# Mutating a minibinder against a SpoIIAA-like protein

The binder covers a mostly helical surface of its target, a SpoIIAA-like protein from Pseudomonadota. This surface mixes valine, methionine and tyrosine side chains with charged and polar ones, and extends into nearby loops. All structures and binding effects described here are computed, not measured.

Target sequence: MSVRFTIDHAARFVHAVAEGVCTLKDLEDYLDQIVVQGAMPYRKLWDCSQAKYQYTDADVMEVGARVSVYANMDPRGPIAIVATSPSTIEASLRFANLGGAKRPVKVFSTEAEARRWLFSQPEN

Starting binder, 80 residues: MPQMSKEDIREAMKLARKIFRALVRLFKRKEKGSVSEDDPDYVEVEKLIKELEELAKKNNNKSLKKLVKALEKDVKKLIQ

Computed backbone of the complex, before any changes:
């Protein structure tokens, strides 16, 4: 699995790291875990600085359907994205905004800036 | 928060994956025509959602119960 993550229920915080080739199946598996464990409203730090996304248009449709269902269940917590390449930034924003995003989303080049912004956001 | 065994988490994820794959096929069919209640994917989705509901009840998992309700709502849109 190209996505590793921890869910801190006490802090209501998810730290996820994508490395190598990250498929939309990997994203779906991650999202399913977030839902199953009740972490949709938590703050999320998504570090994809060492990742490349690999996906087809069909993959995007499937992820979109999943996110649409999940977004109607609970408010989504804010997400801070750590990414440096233009293509990774574009893909990350595309996926973060699926399902008509009504949550804060922001991209940073460093984890430190991402964490500072993320924890300045209101909790859900 | 719900505390599920690794096995039950894995089962819930298997069910969710099967449900969403079938839903994508069904919504594509509806976009190009209609979906009947006799469609094998429709029958399968209803069965899988019931299995997911039983897993949610077994584990008293509020998040999965919400997912089941959201999925039931989407399935009903297919036959409208």
């Amino acid at each position: 699995m190209s996505v590793r993550f921890t869910i801190d229920h006490a802090a209501r915080f998810v730290h996820a790291v994508a490395e190598g080739v990250c498929t939309l199946k990997d994203l779906e598996d991650y999202l399913d875990q977030i839902v199953v464990q009740g972490a949709m409203p938590y703050r999320k730090l998504w570090d994809c600085s060492q990742a490349k996304y690999q996906y087809t248009d069909a993959d995007v449709m499937e992820v979109g359907a999943r996110v649409s269902v999940y977004a109607n269940m609970d408010p989504r917590g804010p997400i801070a994205i750590v990414a440096t390449s233009p293509s990774t930034i574009e893909a990350s924003l595309r996926f973060a905004n699926l399902g008509g995003a009504k949550r804060p989303v922001k991209v940073f080049s460093t984890e430190a800036e991402a964490r500072r912004w993320l924890f300045s956001q209101p909790e859900n | 928060m719900p505390q599920m065994s690794k096995e039950d988490i894995r089962e819930a994820m298997k069910l969710a994956r099967k449900i969403f794959r079938a839903l994508v096929r069904l919504f594509k069919r509806k976009e190009k025509g209609s979906v009947s209640e006799d469609d094998p994917d429709y029958v399968e989705v209803e069965k899988l959602i019931k299995e997911l509901e039983e897993l949610a009840k077994k584990n008293n998992n509020k998040s999965l119960k919400k997912l089941v309700k959201a999925l039931e709502k989407d399935v009903k849109k297919l036959i409208q």

Each round tests one mutation against the reference, meaning the best design so far. Residues belong to the binder unless marked as the target's.

## Round 1: Isoleucine in place of Leu64

Leu64, in helix 3, rests against target Val36. With isoleucine, predicted affinity is essentially unchanged, so leucine stays. The new side chain meets the same valine, suggesting that either hydrophobic shape can cover it.

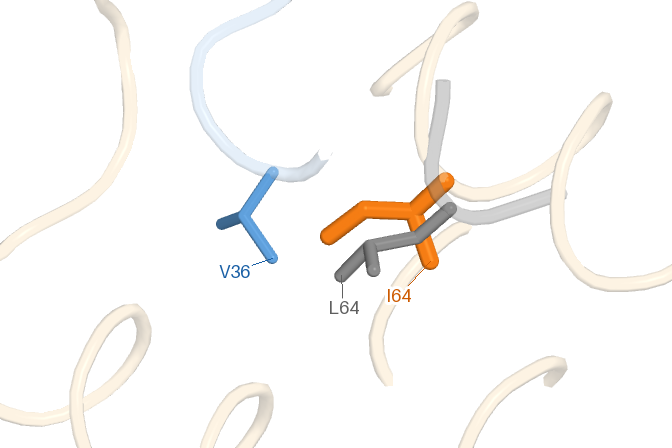
Isoleucine (orange) in place of Leu64 (gray), with target Val36 (blue). In every panel, a dashed line is a polar contact in that particular model; a bond that most other predictions lack is treated as absent in the text.

## Round 2: Lysine in place of Arg29

Arg29, in helix 1, makes no lasting contact with the target. Lysine is expected to leave affinity much as it is, and is not adopted. It keeps the positive charge and likewise stays off the interface.

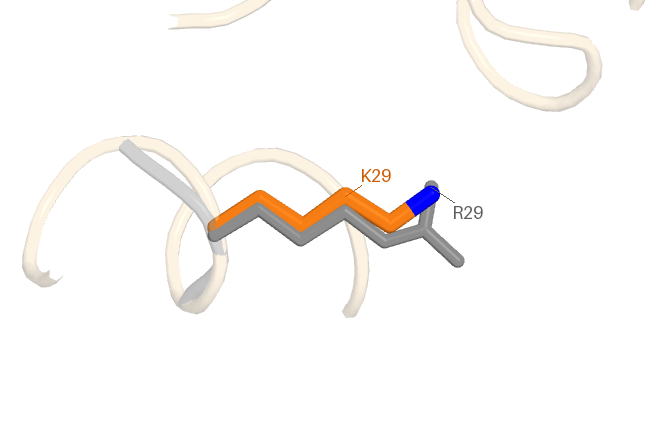
Lysine in place of Arg29, with the old binder overlaid on the new pose and no target residue nearby.

## Round 3: Arginine in place of Lys28

Neighboring Lys28 also lacks a steady partner on the target. Predicted affinity holds level with arginine, and the reference stands. Arginine finds no lasting partner either, which probably explains the tie.

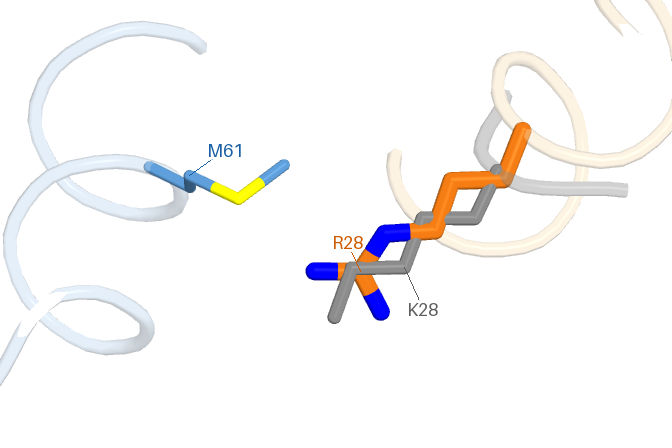
Arginine in place of Lys28, near target Met61.

## Round 4: Tyrosine in place of Arg17

Arg17, in helix 1, forms salt bridges with target Glu28 and Asp29, while lying near the target's positive Lys25 and Arg66. Tyrosine is predicted to impair binding severely and is discarded. No reliable bound structure emerges, but losing the salt bridges plausibly costs more than relieving the repulsion gains.

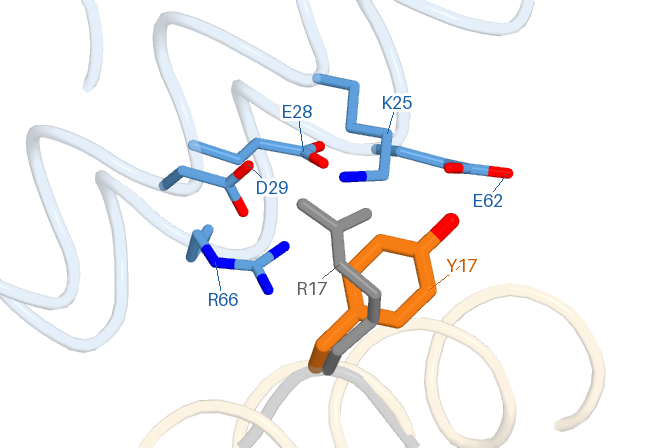
Tyrosine in place of Arg17, overlaid on the earlier pose, with target Lys25, Glu28, Asp29 and Arg66.

## Round 5: Valine in place of Leu67

Leu67, in helix 3, nestles against target Tyr70 and Met73. Predicted affinity decreases sharply with valine, so leucine remains. The variant cannot be placed with confidence. Valine may be too short to fill this hydrophobic patch, and its branching near the backbone is less suited to a helix.

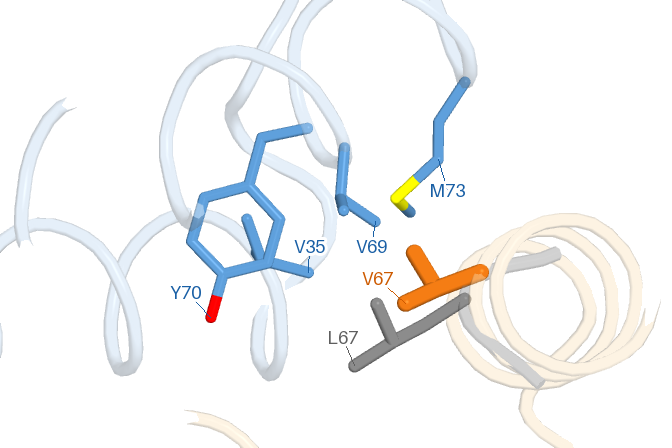
Valine in place of Leu67, overlaid on the earlier pose, with target Val35, Val69, Tyr70 and Met73.

## Round 6: Threonine in place of Met4

Met4 reaches target Val36 from the N-terminal loop. The mutation is expected to reduce affinity and is dropped. Threonine makes no stable contact, probably because it is shorter and more polar than methionine.

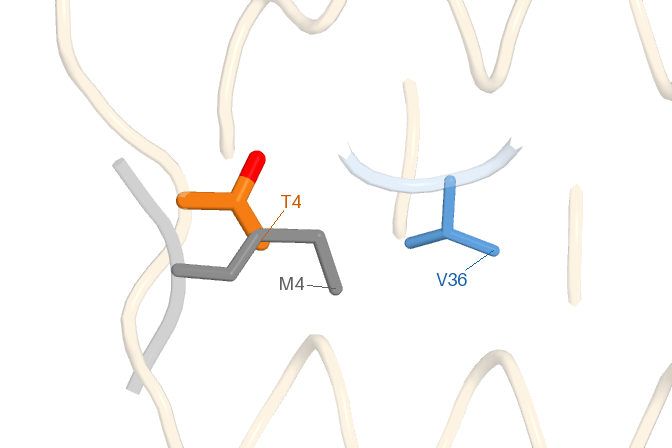
Threonine in place of Met4, with target Val36.

## Round 7: Arginine in place of Leu64

Here a charged side chain replaces the leucine lying against target Val36. Binding is predicted to be greatly impaired, and the reference is kept. The bound arrangement becomes uncertain, perhaps because a nonpolar valine cannot compensate arginine for lost contact with water.

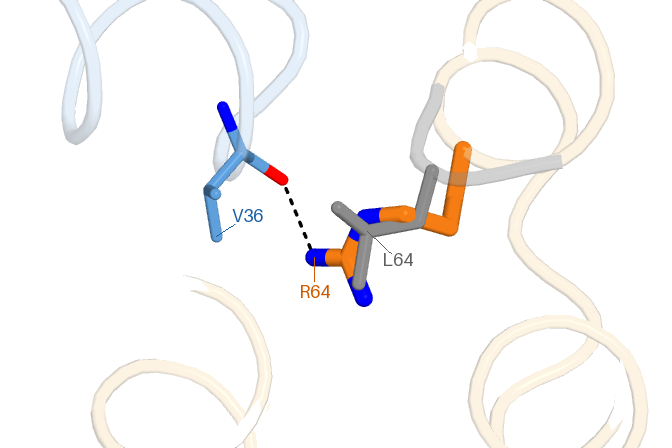
Arginine in place of Leu64, with target Val36.

## Round 8: Glutamate in place of Ser63

Ser63, in helix 3, hydrogen-bonds to the backbone of target Val35. Glutamate is expected to reduce affinity greatly, so serine stays. There is no dependable pose to inspect. The likely problem is that glutamate is bulkier and, when charged, cannot donate a hydrogen bond as serine's hydroxyl can.

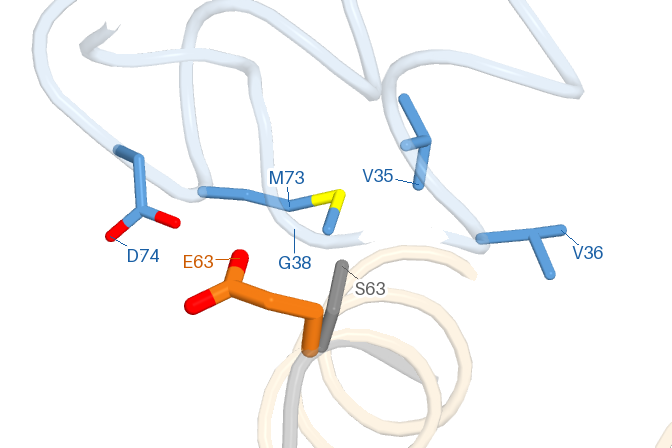
Glutamate in place of Ser63, overlaid on the earlier pose, with target Val35, Val36 and Asp74.

## Round 9: Lysine in place of Asp74

The binder's Asp74, in helix 3, only grazes target Val69. Predicted affinity increases greatly with lysine, and this design becomes the reference.

Lys74 lies against target Ser68. Elsewhere, Ile9 meets target Gln37, Phe27 meets target Ala65, and Arg17 is no longer close to the like charges of target Lys25 and Arg66. Longer reach and a small resettling of the interface may both contribute, as may removing a negative charge near a fairly acidic surface.

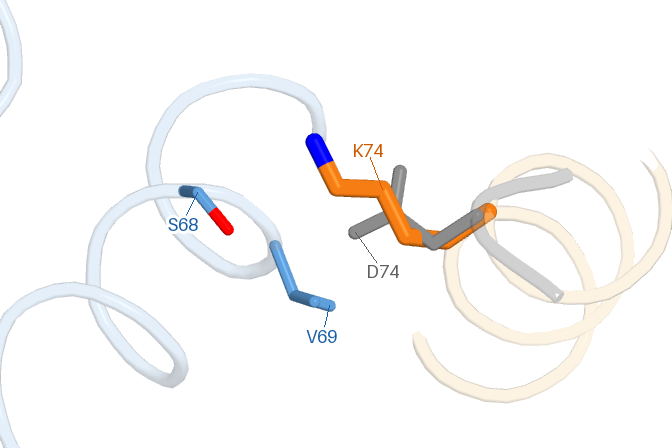
Lysine in place of Asp74, with target Ser68 and Val69.

## Round 10: Alanine in place of Leu67

Leu67 still contacts target Tyr70 and Met73. Trimming it to alanine is predicted to impair binding severely, and leucine is retained. As with valine, no trustworthy pose results, supporting the idea that this patch needs a large hydrophobic side chain.

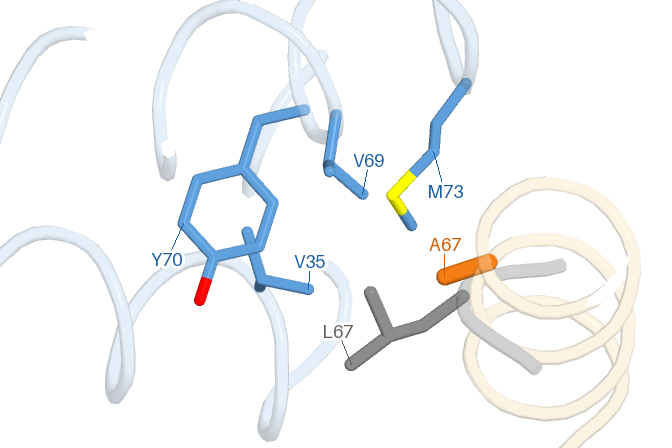
Alanine in place of Leu67, overlaid on the earlier pose, with target Val35, Val69, Tyr70 and Met73.

## Round 11: Lysine in place of Leu64

Leu64 continues to cover target Val36. With lysine, predicted affinity decreases, and the mutation is set aside. Lys64 only brushes the valine, and Asn61 loses its hydrogen bond to that residue's backbone. Together with the isoleucine and arginine results, this suggests a preference for nonpolar side chains here.

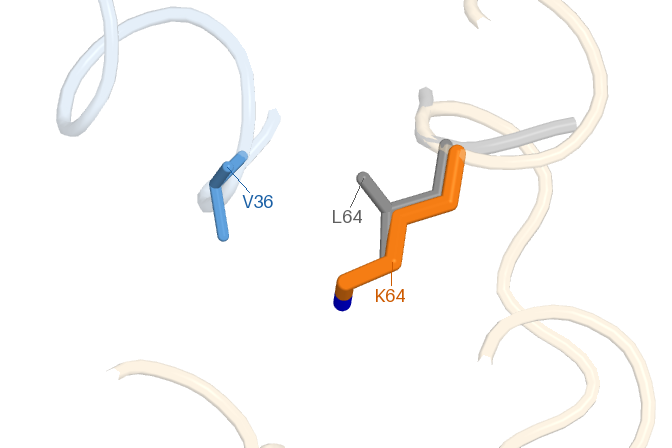
Lysine in place of Leu64, with target Val36.

## Round 12: Tyrosine in place of Lys74

Lys74 touches target Ser68. Tyrosine is expected to make little difference to affinity, so lysine stays.

Tyr74 spreads across target Ala65, Ser68 and Val69, and gains elsewhere include a salt bridge from Lys28 to target Glu62. However, Phe27 leaves target Ala65, and Asn61 loses its hydrogen bond to target Val36. These changes may cancel, and a positive charge at position 74 appears dispensable.

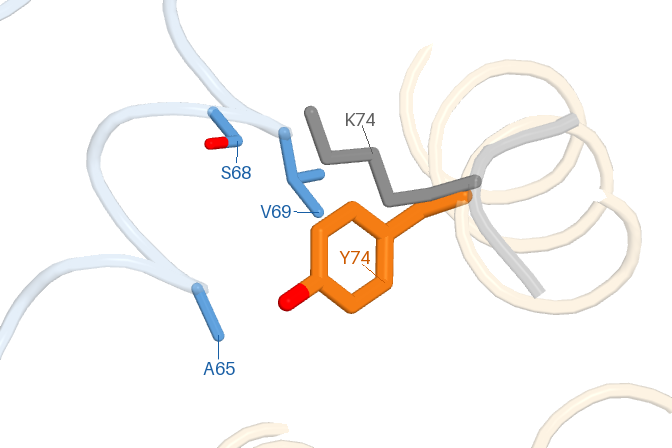
Tyrosine in place of Lys74, with target Ala65, Ser68 and Val69.

## Round 13: Glutamine in place of Lys74

The lysine beside target Ser68 now gives way to a neutral amide. This is predicted to impair binding and is not carried forward. Gln74 contacts target Val69 instead, while Leu71 loses that valine and Phe27 loses target Ala65. Lysine and tyrosine both reach target Ser68, whereas aspartate and glutamine do not, so reach may be what matters.

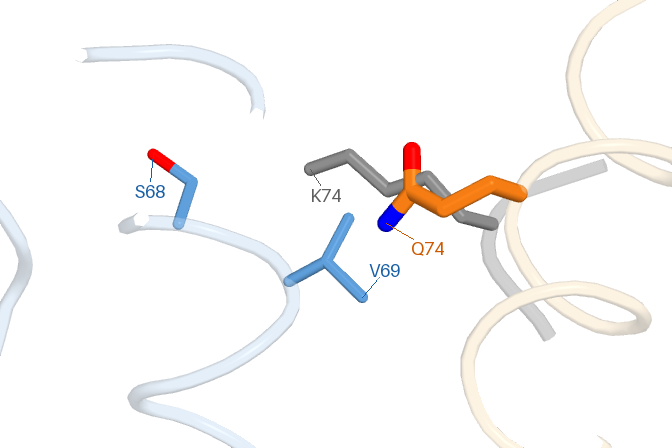
Glutamine in place of Lys74, with target Ser68 and Val69.

## Round 14: Glutamine in place of Ala16

Ala16, in helix 1, makes only glancing contact with target Asp32 and Arg66. Glutamine is expected to enhance affinity, and joins Lys74 in the reference.

Gln16 rests on target Asp32 and hydrogen-bonds to its backbone, while Ala70 gains target Asn72 and Met73. These additions apparently outweigh the costs: Arg17 again approaches target Lys25, and Ile9, Ala12 and Phe20 lose target Gln37, Val36 and Tyr70, respectively.

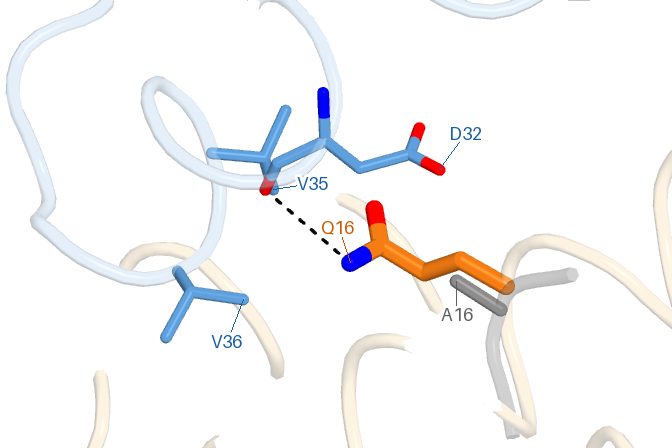
Glutamine in place of Ala16, with target Asp32, Val35 and Val36.

## Round 15: Isoleucine in place of Lys66

Lys66, in helix 3, skims the target loop at Met73, Asp74 and Pro75. Predicted affinity decreases with isoleucine, so lysine remains.

Ile66 settles against target Met73, but Gln16 trades its hydrogen bond to the backbone of target Asp32 for one to target Tyr70. Lys28 and Ala70 lose target Met61 and Asn72, respectively, while Met4 and Ala12 gain target Val36. This mixed exchange does not clearly explain the result.

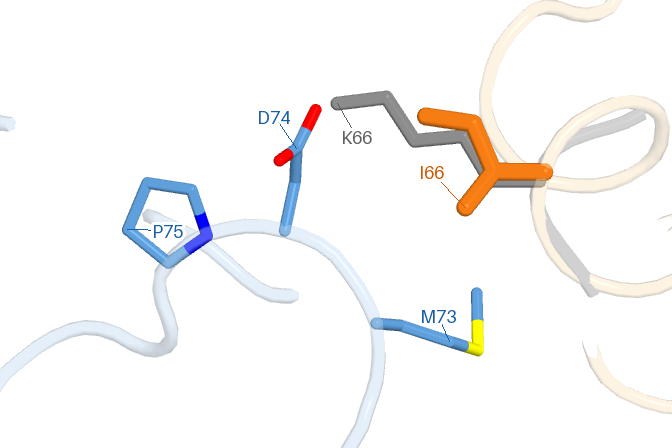
Isoleucine in place of Lys66, with target Met73, Asp74 and Pro75.

## Round 16: Isoleucine in place of Lys73

Lys73, in helix 3, leans on target Asn72. Isoleucine is predicted to leave binding about the same and is not adopted. It scarcely reaches the asparagine, suggesting that this contact contributes little.

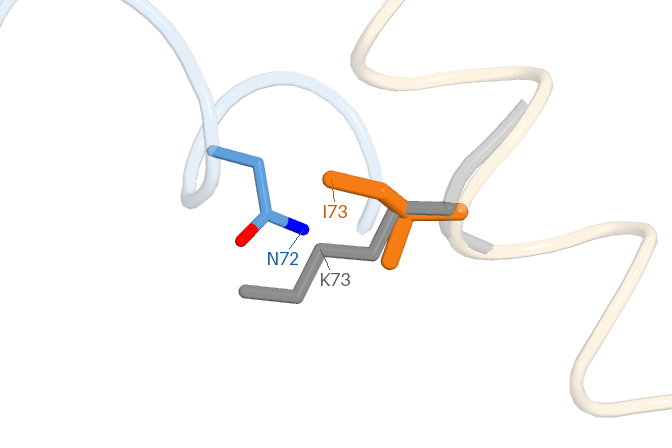
Isoleucine in place of Lys73, with target Asn72.

## The resulting design

The best design is the reference from round 14, with lysine in place of Asp74 and glutamine in place of Ala16. Together these are expected to enhance affinity greatly over the start, and the interface is modelled with confidence.

Final sequence: MPQMSKEDIREAMKLQRKIFRALVRLFKRKEKGSVSEDDPDYVEVEKLIKELEELAKKNNNKSLKKLVKALEKKVKKLIQ

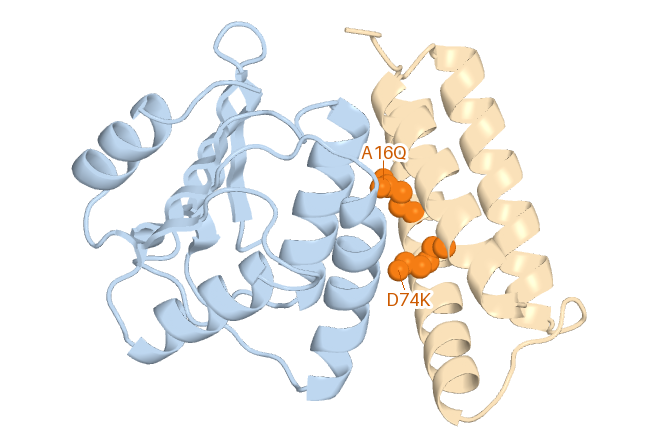
The final complex, with the target pale blue, the binder pale orange, and Gln16 and Lys74 as orange spheres.

## What this target wants from a binder

The predictions favor hydrophobic cover for the target's nonpolar patches: leucine or isoleucine at position 64 against target Val36, and leucine at 67 against target Met73. Ile9, Met13, Phe20 and Leu71 add further packing, though they are untested.

Around these, the predictions favor specific polar partners: Arg17 for a salt bridge to target Asp29, and Gln16 and Ser63 for hydrogen bonds to the target backbone. Position 74 does best with a long side chain that reaches target Ser68, such as lysine or tyrosine. Exchanging lysine and arginine at 28 or 29 makes little difference.

The changes to avoid, all predicted to impair binding, are shrinking Leu67, putting positive charge at 64, and using threonine at 4, tyrosine at 17, glutamate at 63, isoleucine at 66, or aspartate or glutamine instead of lysine at 74.